The surface this binder covers is a patchwork of strands, short helices and loops, where aromatic and aliphatic side chains lie among charged ones. It belongs to an FKBP-type peptidyl-prolyl cis-trans isomerase from Comamonas, possibly one domain of the full protein.

Target sequence: MQWASVRAFLWALPSLFLALSGTAAAEVHSNGLIFESLVQGTGPSPTASDVIKVHYRGYFPDSGKEFDSSYARNRPIEFPLGSVIACWQEGTQRMRVGGKARFTCPPSLAYGTRGSGRVIPPNATLSFDVELLGIQGR

Starting design, a 66-residue minibinder: MTEEEEREKKKKALEKWIEKYLKKQGLDPNDPEFDEILKMDFYGIPGQTDEKLHEAVKEYKERKKQ

Predicted structure:
């Protein structure tokens, strides 16, 4: 008598777990952007003219070595989308406020053949985990 | 558009935003105290730019208290 009830209960738990883990696969775009939604947001999406507020970490995908993080400084950043690399402009416009996503940026959408200072070498592919916290004035 | 042209466009966009931010703080963007921030290569790492701007404004306001 008790055996049938126990088996049904255990079945429900695995199904729930799989549904939560099966959200979105990484999107590979024709310009080389790889976009993966980690947490779906419910608010508005930015436009190219917006100032946005984010938490983020940037790292080299091959080594996993972090080169920048707003979490390490315990303070989100605000900036205009028109001032950042194309990968961020496109990637953040695919998000909604409250969301978290991973961008993998080929050099053509990042810092190109020049790199950036002593931190980003030439022809670097970069990954970013980005949490979109808000859009200024929206 | 070349890499250099894209870089200049983004640099100008950030420069305009910093000037607007300074005005919102009640500060004069033409004050020489902010010349270094306005000259920086803002095509760099976003967190470093934000950190330097925040520090400069904080230091300016602390000097004004004396």
């Amino acid at each position: 008598m008790q055996w049938a009830s126990v088996r049904a209960f255990l079945w429900a738990l695995p199904s729930l777990f799989l549904a939560l883990s099966g959200t979105a696969a990484a999107e590979v775009h024709s310009n080389g952007l790889i976009f993966e939604s980690l947490v779906q947001g419910t608010g508005p999406s930015p436009t190219a003219s917006d100032v946005i507020k984010v938490h983020y970490r940037g790292y080299f995908p091959d080594s996993g070595k972090e080169f920048d993080s707003s979490y390490a400084r315990n303070r989100p950043i605000e900036f205009p989308l028109g001032s950042v690399i194309a990968c961020w402009q496109e990637g953040t416009q695919r998000m909604r406020v409250g969301g978290k996503a991973r961008f993998t940026c080929p050099p053509s959408l990042a810092y190109g053949t020049r790199g950036s200072g002593r931190v980003i070498p030439p022809n670097a592919t970069l990954s970013f985990d980005v949490e979109l916290l808000g859009i200024q004035g929206r | 558009m070349t890499e250099e042209e894209e870089r200049e466009k983004k640099k100008k966009a950030l420069e305009k935003w910093i000037e607007k931010y300074l005005k919102k703080q009640g500060l004069d963007p033409n004050d020489p105290e902010f010349d270094e921030i306005l000259k920086m290569d803002f095509y760099g790492i976003p967190g470093q730019t934000d950190e330097k701007l925040h520090e400069a404004v904080k230091e300016y306001k602390e000097r004004k208290k004396q």

Nothing here is measured: every structure and every effect on binding comes from a model. Each trial alters the current lead, at first the starting design, and is compared with it. Swaps always refer to the binder.

Q: Trial 1 is G47V/E51D, in the binder's third helix. Gly47's backbone hydrogen-bonds to the target's Tyr56, and Glu51 grazes its Arg73 and Arg75. Would the pair be worth keeping?

A: Not especially; predicted binding barely changes, and the starting design stays. Val47 adds contacts with the target's Asp68, Ser70, Arg73 and Ile77, and Asp51 forms salt bridges with both arginines, yet these bring no net gain.

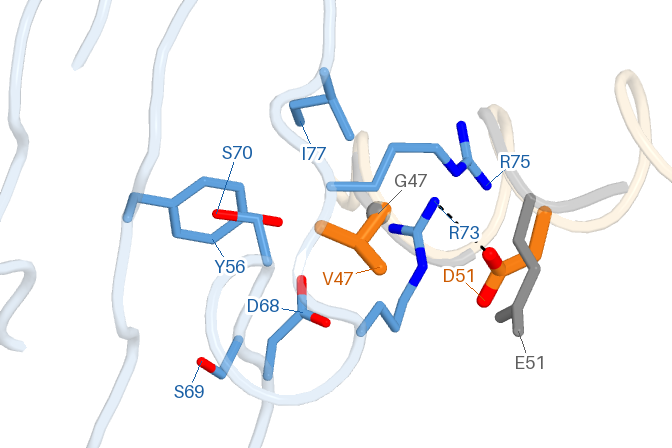
G47V/E51D near the target's Tyr56, Arg73 and Arg75, with old side chains gray, new ones orange and target residues blue. Here and below, any dashes link polar atoms that lie close in one sampled model; some don't hold up in repeat predictions, and the text doesn't count them.

Q: In the first helix, Lys10 lies against the target's Ser83, Val84 and Ile85. How does K10R alter the interaction?

A: The modelled interaction is enhanced, and this becomes the current lead. Arg10 keeps the same partners and charge, so the contacts offer no explanation, though its broader tip may fit better.

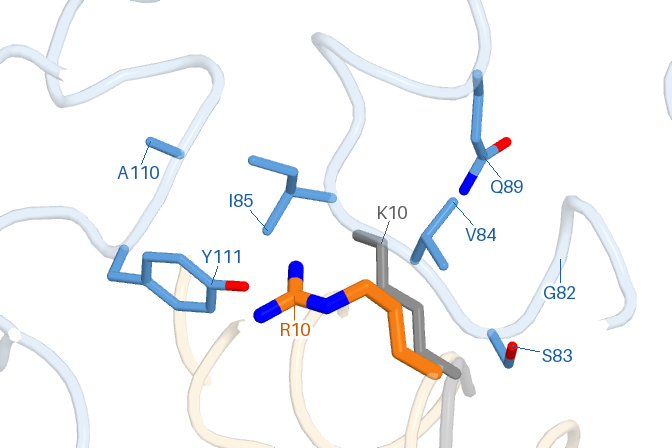
K10R beside the target's Ser83, Val84 and Ile85.

Q: Leu14, in the first helix, rests on the target's Ser83, while Phe42, in the binder's loop, skims its Ser116. After L14Y/F42Q, how well does the design bind?

A: Probably better than before, by prediction, and both swaps carry forward. Tyr14 stays on Ser83, and Gln42 hydrogen-bonds to that serine's backbone. The loop trades its bonds to Ser116 for backbone bonds with the target's Ile85 and Tyr111. This reseating may help, but neither swap can be credited alone.

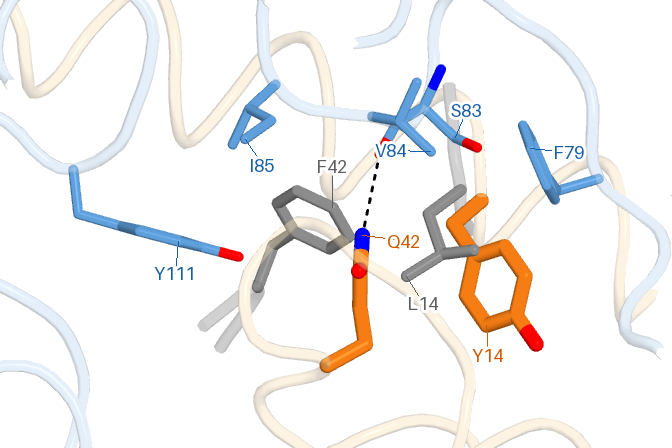
L14Y/F42Q with the target's Phe79, Ser83, Ile85 and Tyr111.

Q: Ala13, in the first helix, touches the target's Ser83, and Gln42 bonds to its backbone. Is A13K/Q42H a help, a hindrance or neither?

A: Neither, really, in the model, so the lead stands. Lys13 also reaches the target's Gly82 and His42 preserves the hydrogen bond, while the binder's Tyr43 stops leaning on Tyr111. These small changes may cancel.

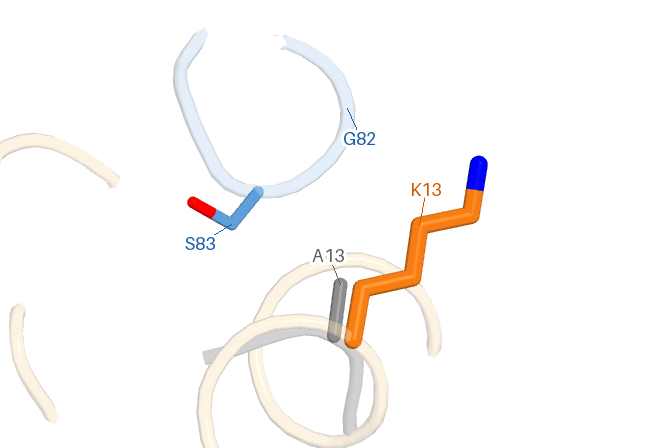
A13K beside the target's Gly82 and Ser83.

Q: Glu4, early in the first helix, forms a salt bridge with the target's Arg114, and Arg10 spans its Ser83 to Ile85. Does E4M/R10T favour or disfavour binding?

A: It disfavours predicted binding and is dropped. Neutral Met4 only brushes Arg114, short Thr10 reaches just Ser83, and the binder's Glu3 and Arg7 lose packing contacts. The start of the helix seems less well held.

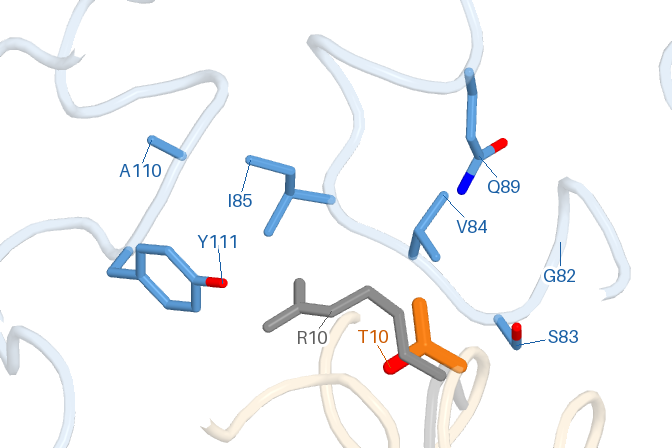
R10T near the target's Ser83, Val84 and Ile85.

Q: Ala13 meets the target's Ser83. A helical turn later, Trp17 covers its Val51, Glu78 and Pro80 and bonds to Glu78's backbone. Does A13I/W17F make a weaker binder?

A: Not weaker; stronger, in fact, as computed, and it takes the lead. Ile13 spreads over the target's Pro80, Gly82 and Ser83. Phe17 gives up the hydrogen bond but adds Phe79. Together they suggest that this patch rewards close nonpolar packing.

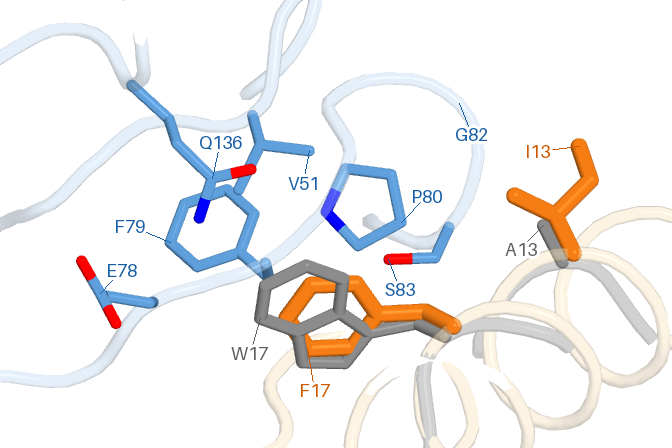
A13I/W17F against the target's Val51, Glu78, Phe79, Pro80 and Ser83.

Q: Tyr21, further along the first helix, has no lasting target contact, and Glu51 leans on the target's Arg73. Would Y21R/E51N be worth adopting?

A: Yes, predicted binding improves, and both swaps stay. Arg21 forms a salt bridge with the target's Glu78 and a hydrogen bond to Gln136. Asn51 keeps Arg73 and bonds to Arg75, as the binder's His54 loses its own bond there. Either new polar link could contribute.

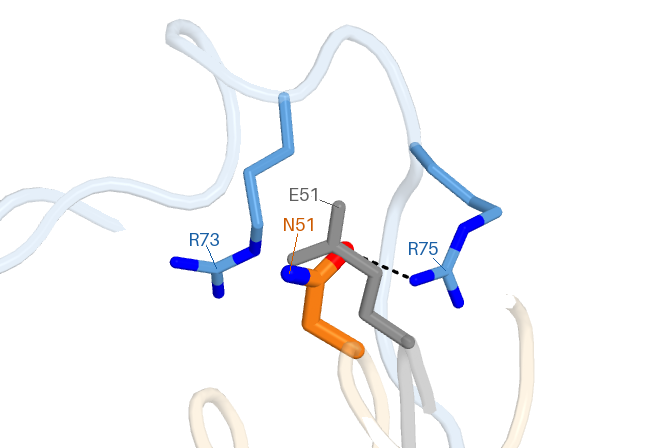
E51N beside the target's Arg73 and Arg75.

Q: In the current lead's loop, Gln42 now has no consistent partner, and Tyr43 lightly touches the target's Tyr111. What does Q42W/Y43L do to the interaction?

A: The modelled interaction is diminished, and the pair is set aside. Trp42 merely grazes the target's Ser83 and Ser116, while Leu43 bonds to Tyr111 through its backbone. These contacts do not explain the decline.

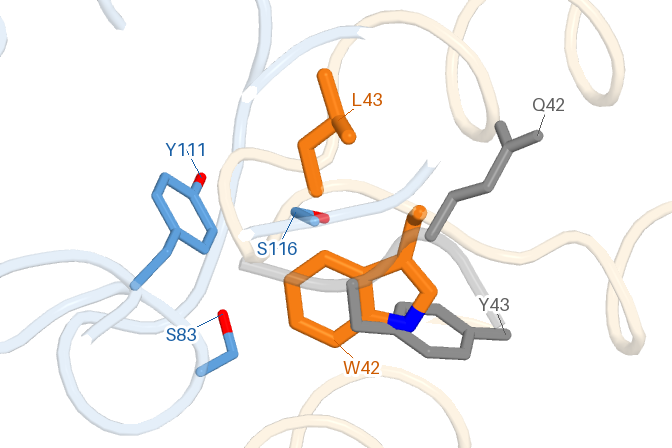
Q42W/Y43L near the target's Ser83, Tyr111 and Ser116, with the old binder laid onto the new pose.

Q: Gln48, in the third helix, just reaches the target's Asp68. How well does the design bind after Q48N?

A: Probably less well, the model says, so Gln48 remains. Asparagine offers the same amide on a shorter arm and finds no regular partner. Reach may matter, although so faint a contact is a thin explanation.

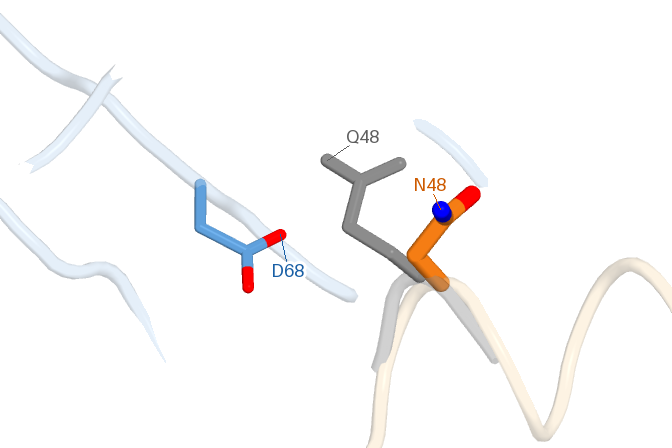
Q48N near the target's Asp68.

Q: Tyr14 now rests on the target's Phe79 and Ser83, while Glu55, in the third helix, holds nothing on the target. What is the verdict on Y14L/E55K?

A: A large predicted hindrance, and it is discarded. Leu14 keeps only Ser83, and Lys55 finds no partner. In the loop, Gly44 loses its backbone bond to the target's Ile85, and Ile45 leaves Tyr56 and Ile85. The aromatic ring may help seat the binder, though the charge reversal could also matter.

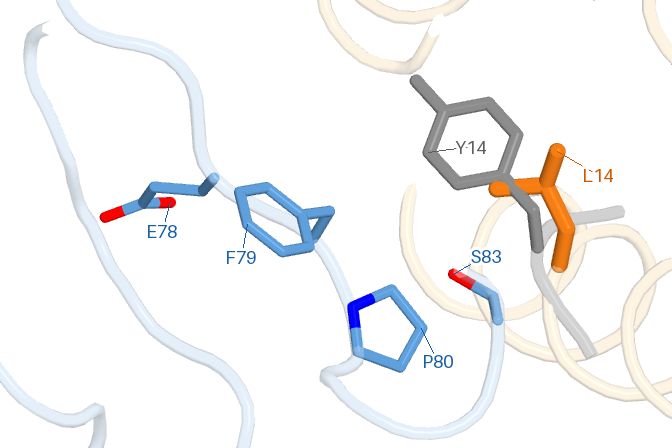
Y14L beside the target's Phe79 and Ser83.

Q: Glu4 pairs with the target's Arg114, and Arg10 lies along its Ser83 to Ile85. Does E4Q/R10P favour binding or disfavour it?

A: It does neither in the prediction, and the lead is unchanged. Gln4 hydrogen-bonds to Arg114, Pro10 touches only Ser83, and the binder's Tyr43 gains the target's Ile85 and Ala110. Proline usually strains a helix, so this is surprising. A long side chain at 10 appears dispensable, which hints that E4M/R10T suffered partly from losing the polar link to Arg114.

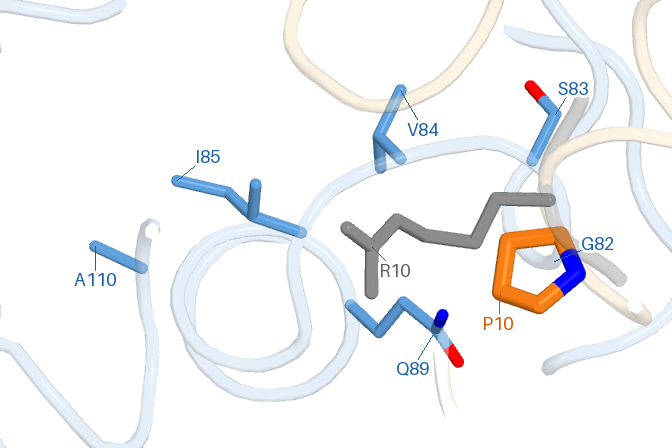
R10P near the target's Ser83, Val84 and Ile85.

Q: Neither Gln42 in the loop nor Thr49 in the third helix keeps hold of the target. Does Q42W/T49V weaken binding?

A: No, it is predicted to strengthen it, giving a new lead. Neither new residue makes a lasting target contact, so any benefit may arise within the binder. Since Q42W also appeared in trial 8, suspicion for that decline shifts toward Y43L.

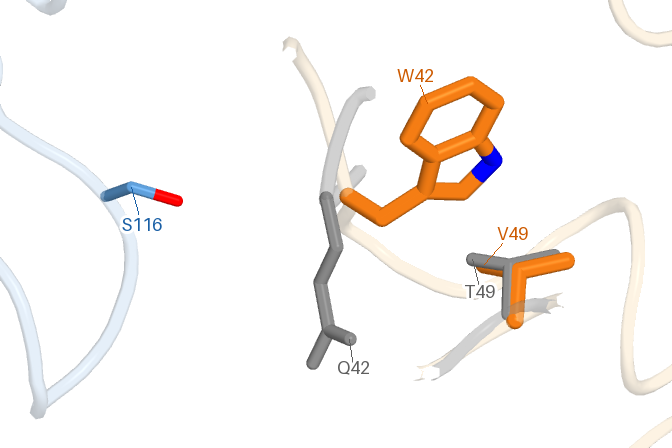
Q42W/T49V with the target's Ser116.

Q: Phe17 covers the target's Val51 and Glu78 to Pro80. Ile45, in the loop, nestles among its Tyr56, Ile85, Trp88 and Phe128, with a backbone bond to Tyr111. Would F17Y/I45L be worth keeping?

A: No, predicted binding declines sharply. Tyr17 keeps the same partners, but Leu45 leaves that pocket for the target's Val119 and Ile120, and the binder's Tyr14 and Arg21 lose contacts. The pocket may prefer isoleucine's branching, though the added hydroxyl at 17 is not cleared.

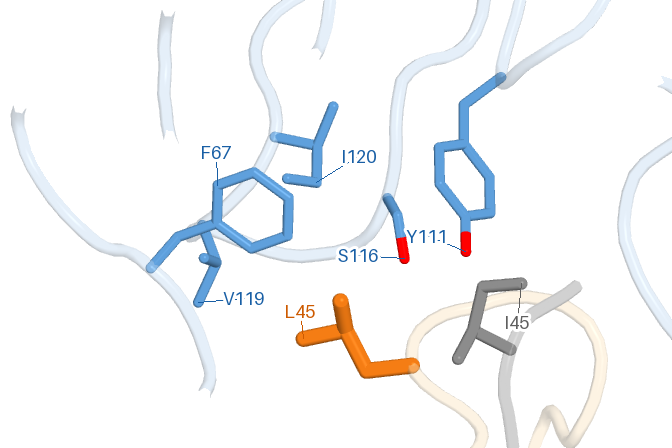
I45L near the target's Tyr111, Val119 and Ile120, with the old binder laid onto the new pose.

Q: On either side of Ile45, Gly44 skims the target's Ser83 to Ile85 and Tyr111, and Pro46 sits on its Ile77. How does G44M/P46L alter the interaction?

A: It is greatly diminished in the model, and the lead holds. Met44's backbone bonds to Tyr111, Leu46 moves to the target's Phe79 and Val84, and Ile45 slips from Tyr56 toward Val119 and Ile120. Flexible glycine and rigid proline plausibly shape the turn that aims Ile45.

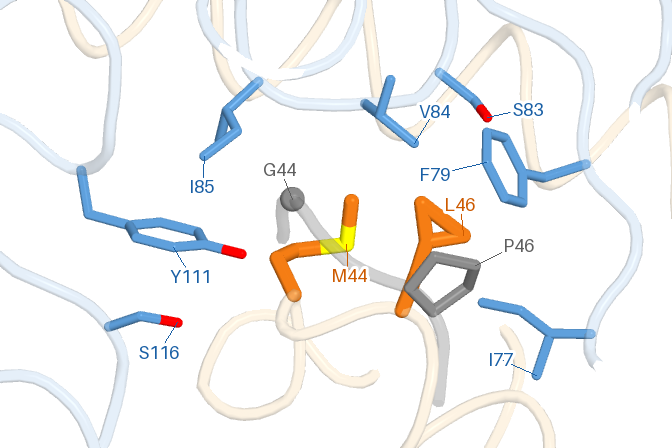
G44M/P46L among the target's Ile77, Phe79, Val84 and Tyr111.

Q: Arg7, in the first helix, bonds to the backbone of the target's Tyr111 and lies against Arg114 despite their like charge. Tyr43 contacts its Ile85 and Tyr111. After R7I/Y43R, how well does the design bind?

A: Probably far less well, by prediction, so both are rejected. Ile7 hardly reaches Arg114. Arg43 gives up the ring's packing and brings positive charge near Arg114, whose salt bridge with the binder's Asp41 disappears. Lost anchoring and repulsion may both contribute.

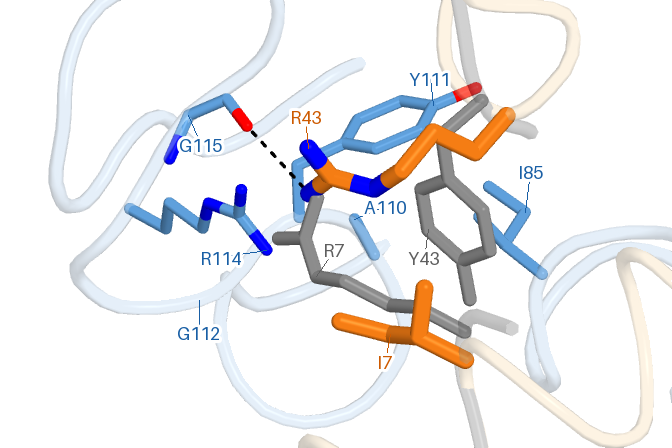
R7I/Y43R near the target's Ile85, Tyr111 and Arg114.

Q: Phe17 lies over the target's Val51, Glu78, Phe79 and Pro80. Is F17K a help, a hindrance or neither?

A: A severe predicted hindrance, and Phe17 stays. The model can no longer place the binder with confidence, so no new contacts can be described. Even with Glu78 nearby, a flexible, charged chain seems a poor substitute for a ring on this largely nonpolar patch.

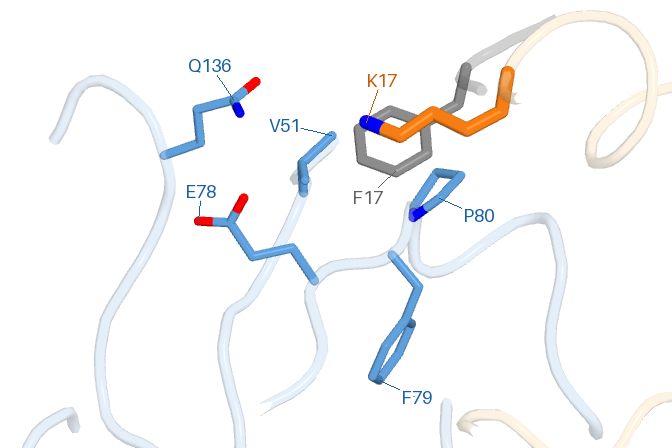
F17K with the target's Val51, Glu78, Phe79 and Pro80.

Q: Tyr43 presses against the target's Ile85 and Tyr111, while Gly47 now only brushes its Tyr56, Arg73 and Ile77. Does Y43A/G47A favour binding?

A: It strongly disfavours computed binding and is left behind. Ala43 keeps Tyr111 but not Ile85. Ala47 gains backbone bonds to the target's Tyr56 and Asp68, yet the binder's Tyr14 loses Phe79 and Ser83. Valine was tolerated at 47 earlier, making the missing ring the likelier cause.

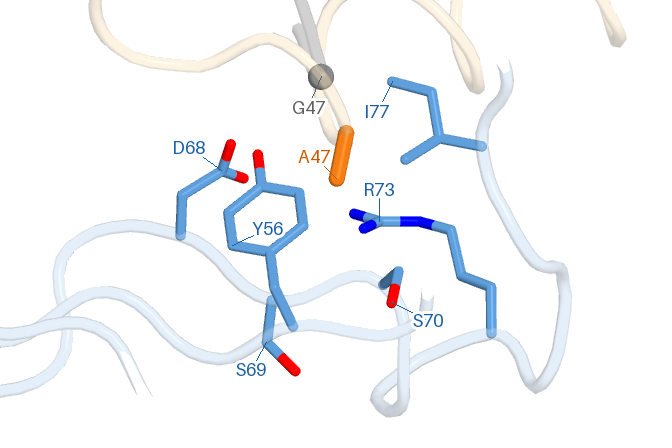
G47A beside the target's Tyr56, Asp68, Ser69 and Ser70.

Q: The loop's Asp41 forms a salt bridge with the target's Arg114, and Asn51 touches its Arg73 and bonds to Arg75. Does D41E/N51D make a weaker binder?

A: Yes, a much weaker one in the model, and the lead remains. Asp51 pairs with both arginines, but Glu41 loses Arg114, and the binder's Tyr14, Tyr43 and Ile45 all shed packing contacts. Asp51 brought no evident harm in trial 1, so the longer acid at 41 may be what unsettles the loop.

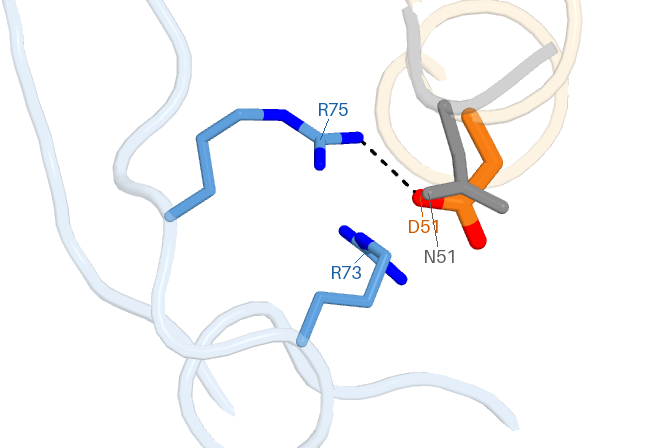
N51D beside the target's Arg73 and Arg75.

The best design overall comes from trial 12 and carries K10R/A13I/L14Y/W17F/Y21R/F42W/T49V/E51N. It is predicted to bind far better than the start, with a confidently modelled interface.

Final design: MTEEEEREKRKKIYEKFIEKRLKKQGLDPNDPEFDEILKMDWYGIPGQVDNKLHEAVKEYKERKKQ

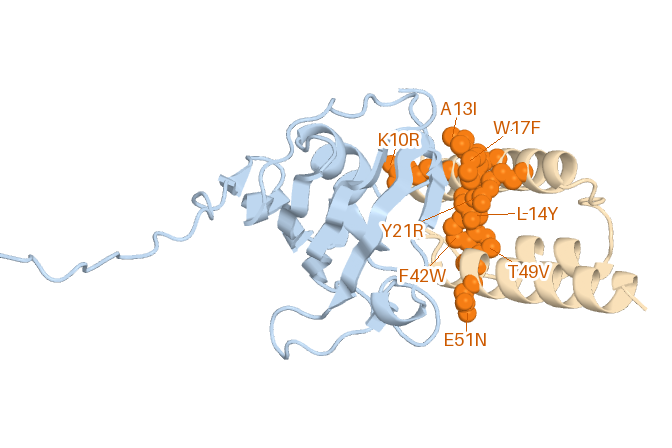
The whole final complex, target pale blue and binder pale orange, with side chains that differ from the start as orange spheres.

So what does this target want? On the binder's first helix, the predictions favour nonpolar and aromatic cover for the target's Glu78 to Ser83: isoleucine at 13, tyrosine at 14 and phenylalanine at 17. In the loop, they favour Tyr43 against the target's Ile85 and Tyr111, and Ile45 in the pocket of Tyr56, Ile85, Trp88 and Phe128, flanked by Gly44 and Pro46.

Around that core, they favour well-placed polar partners: Glu4 and Asp41 for the target's Arg114, Arg7 for Tyr111's backbone, Arg21 for Glu78, and Asp50 and Asn51 for Arg75. Arginine is preferred to lysine at 10, and glutamine to asparagine at 48.

They argue against lysine at 17, removing the rings at 14 and 43, and dislodging Ile45, even for new salt bridges elsewhere. Most of these preferences rest on paired swaps, so they are less certain for any single position.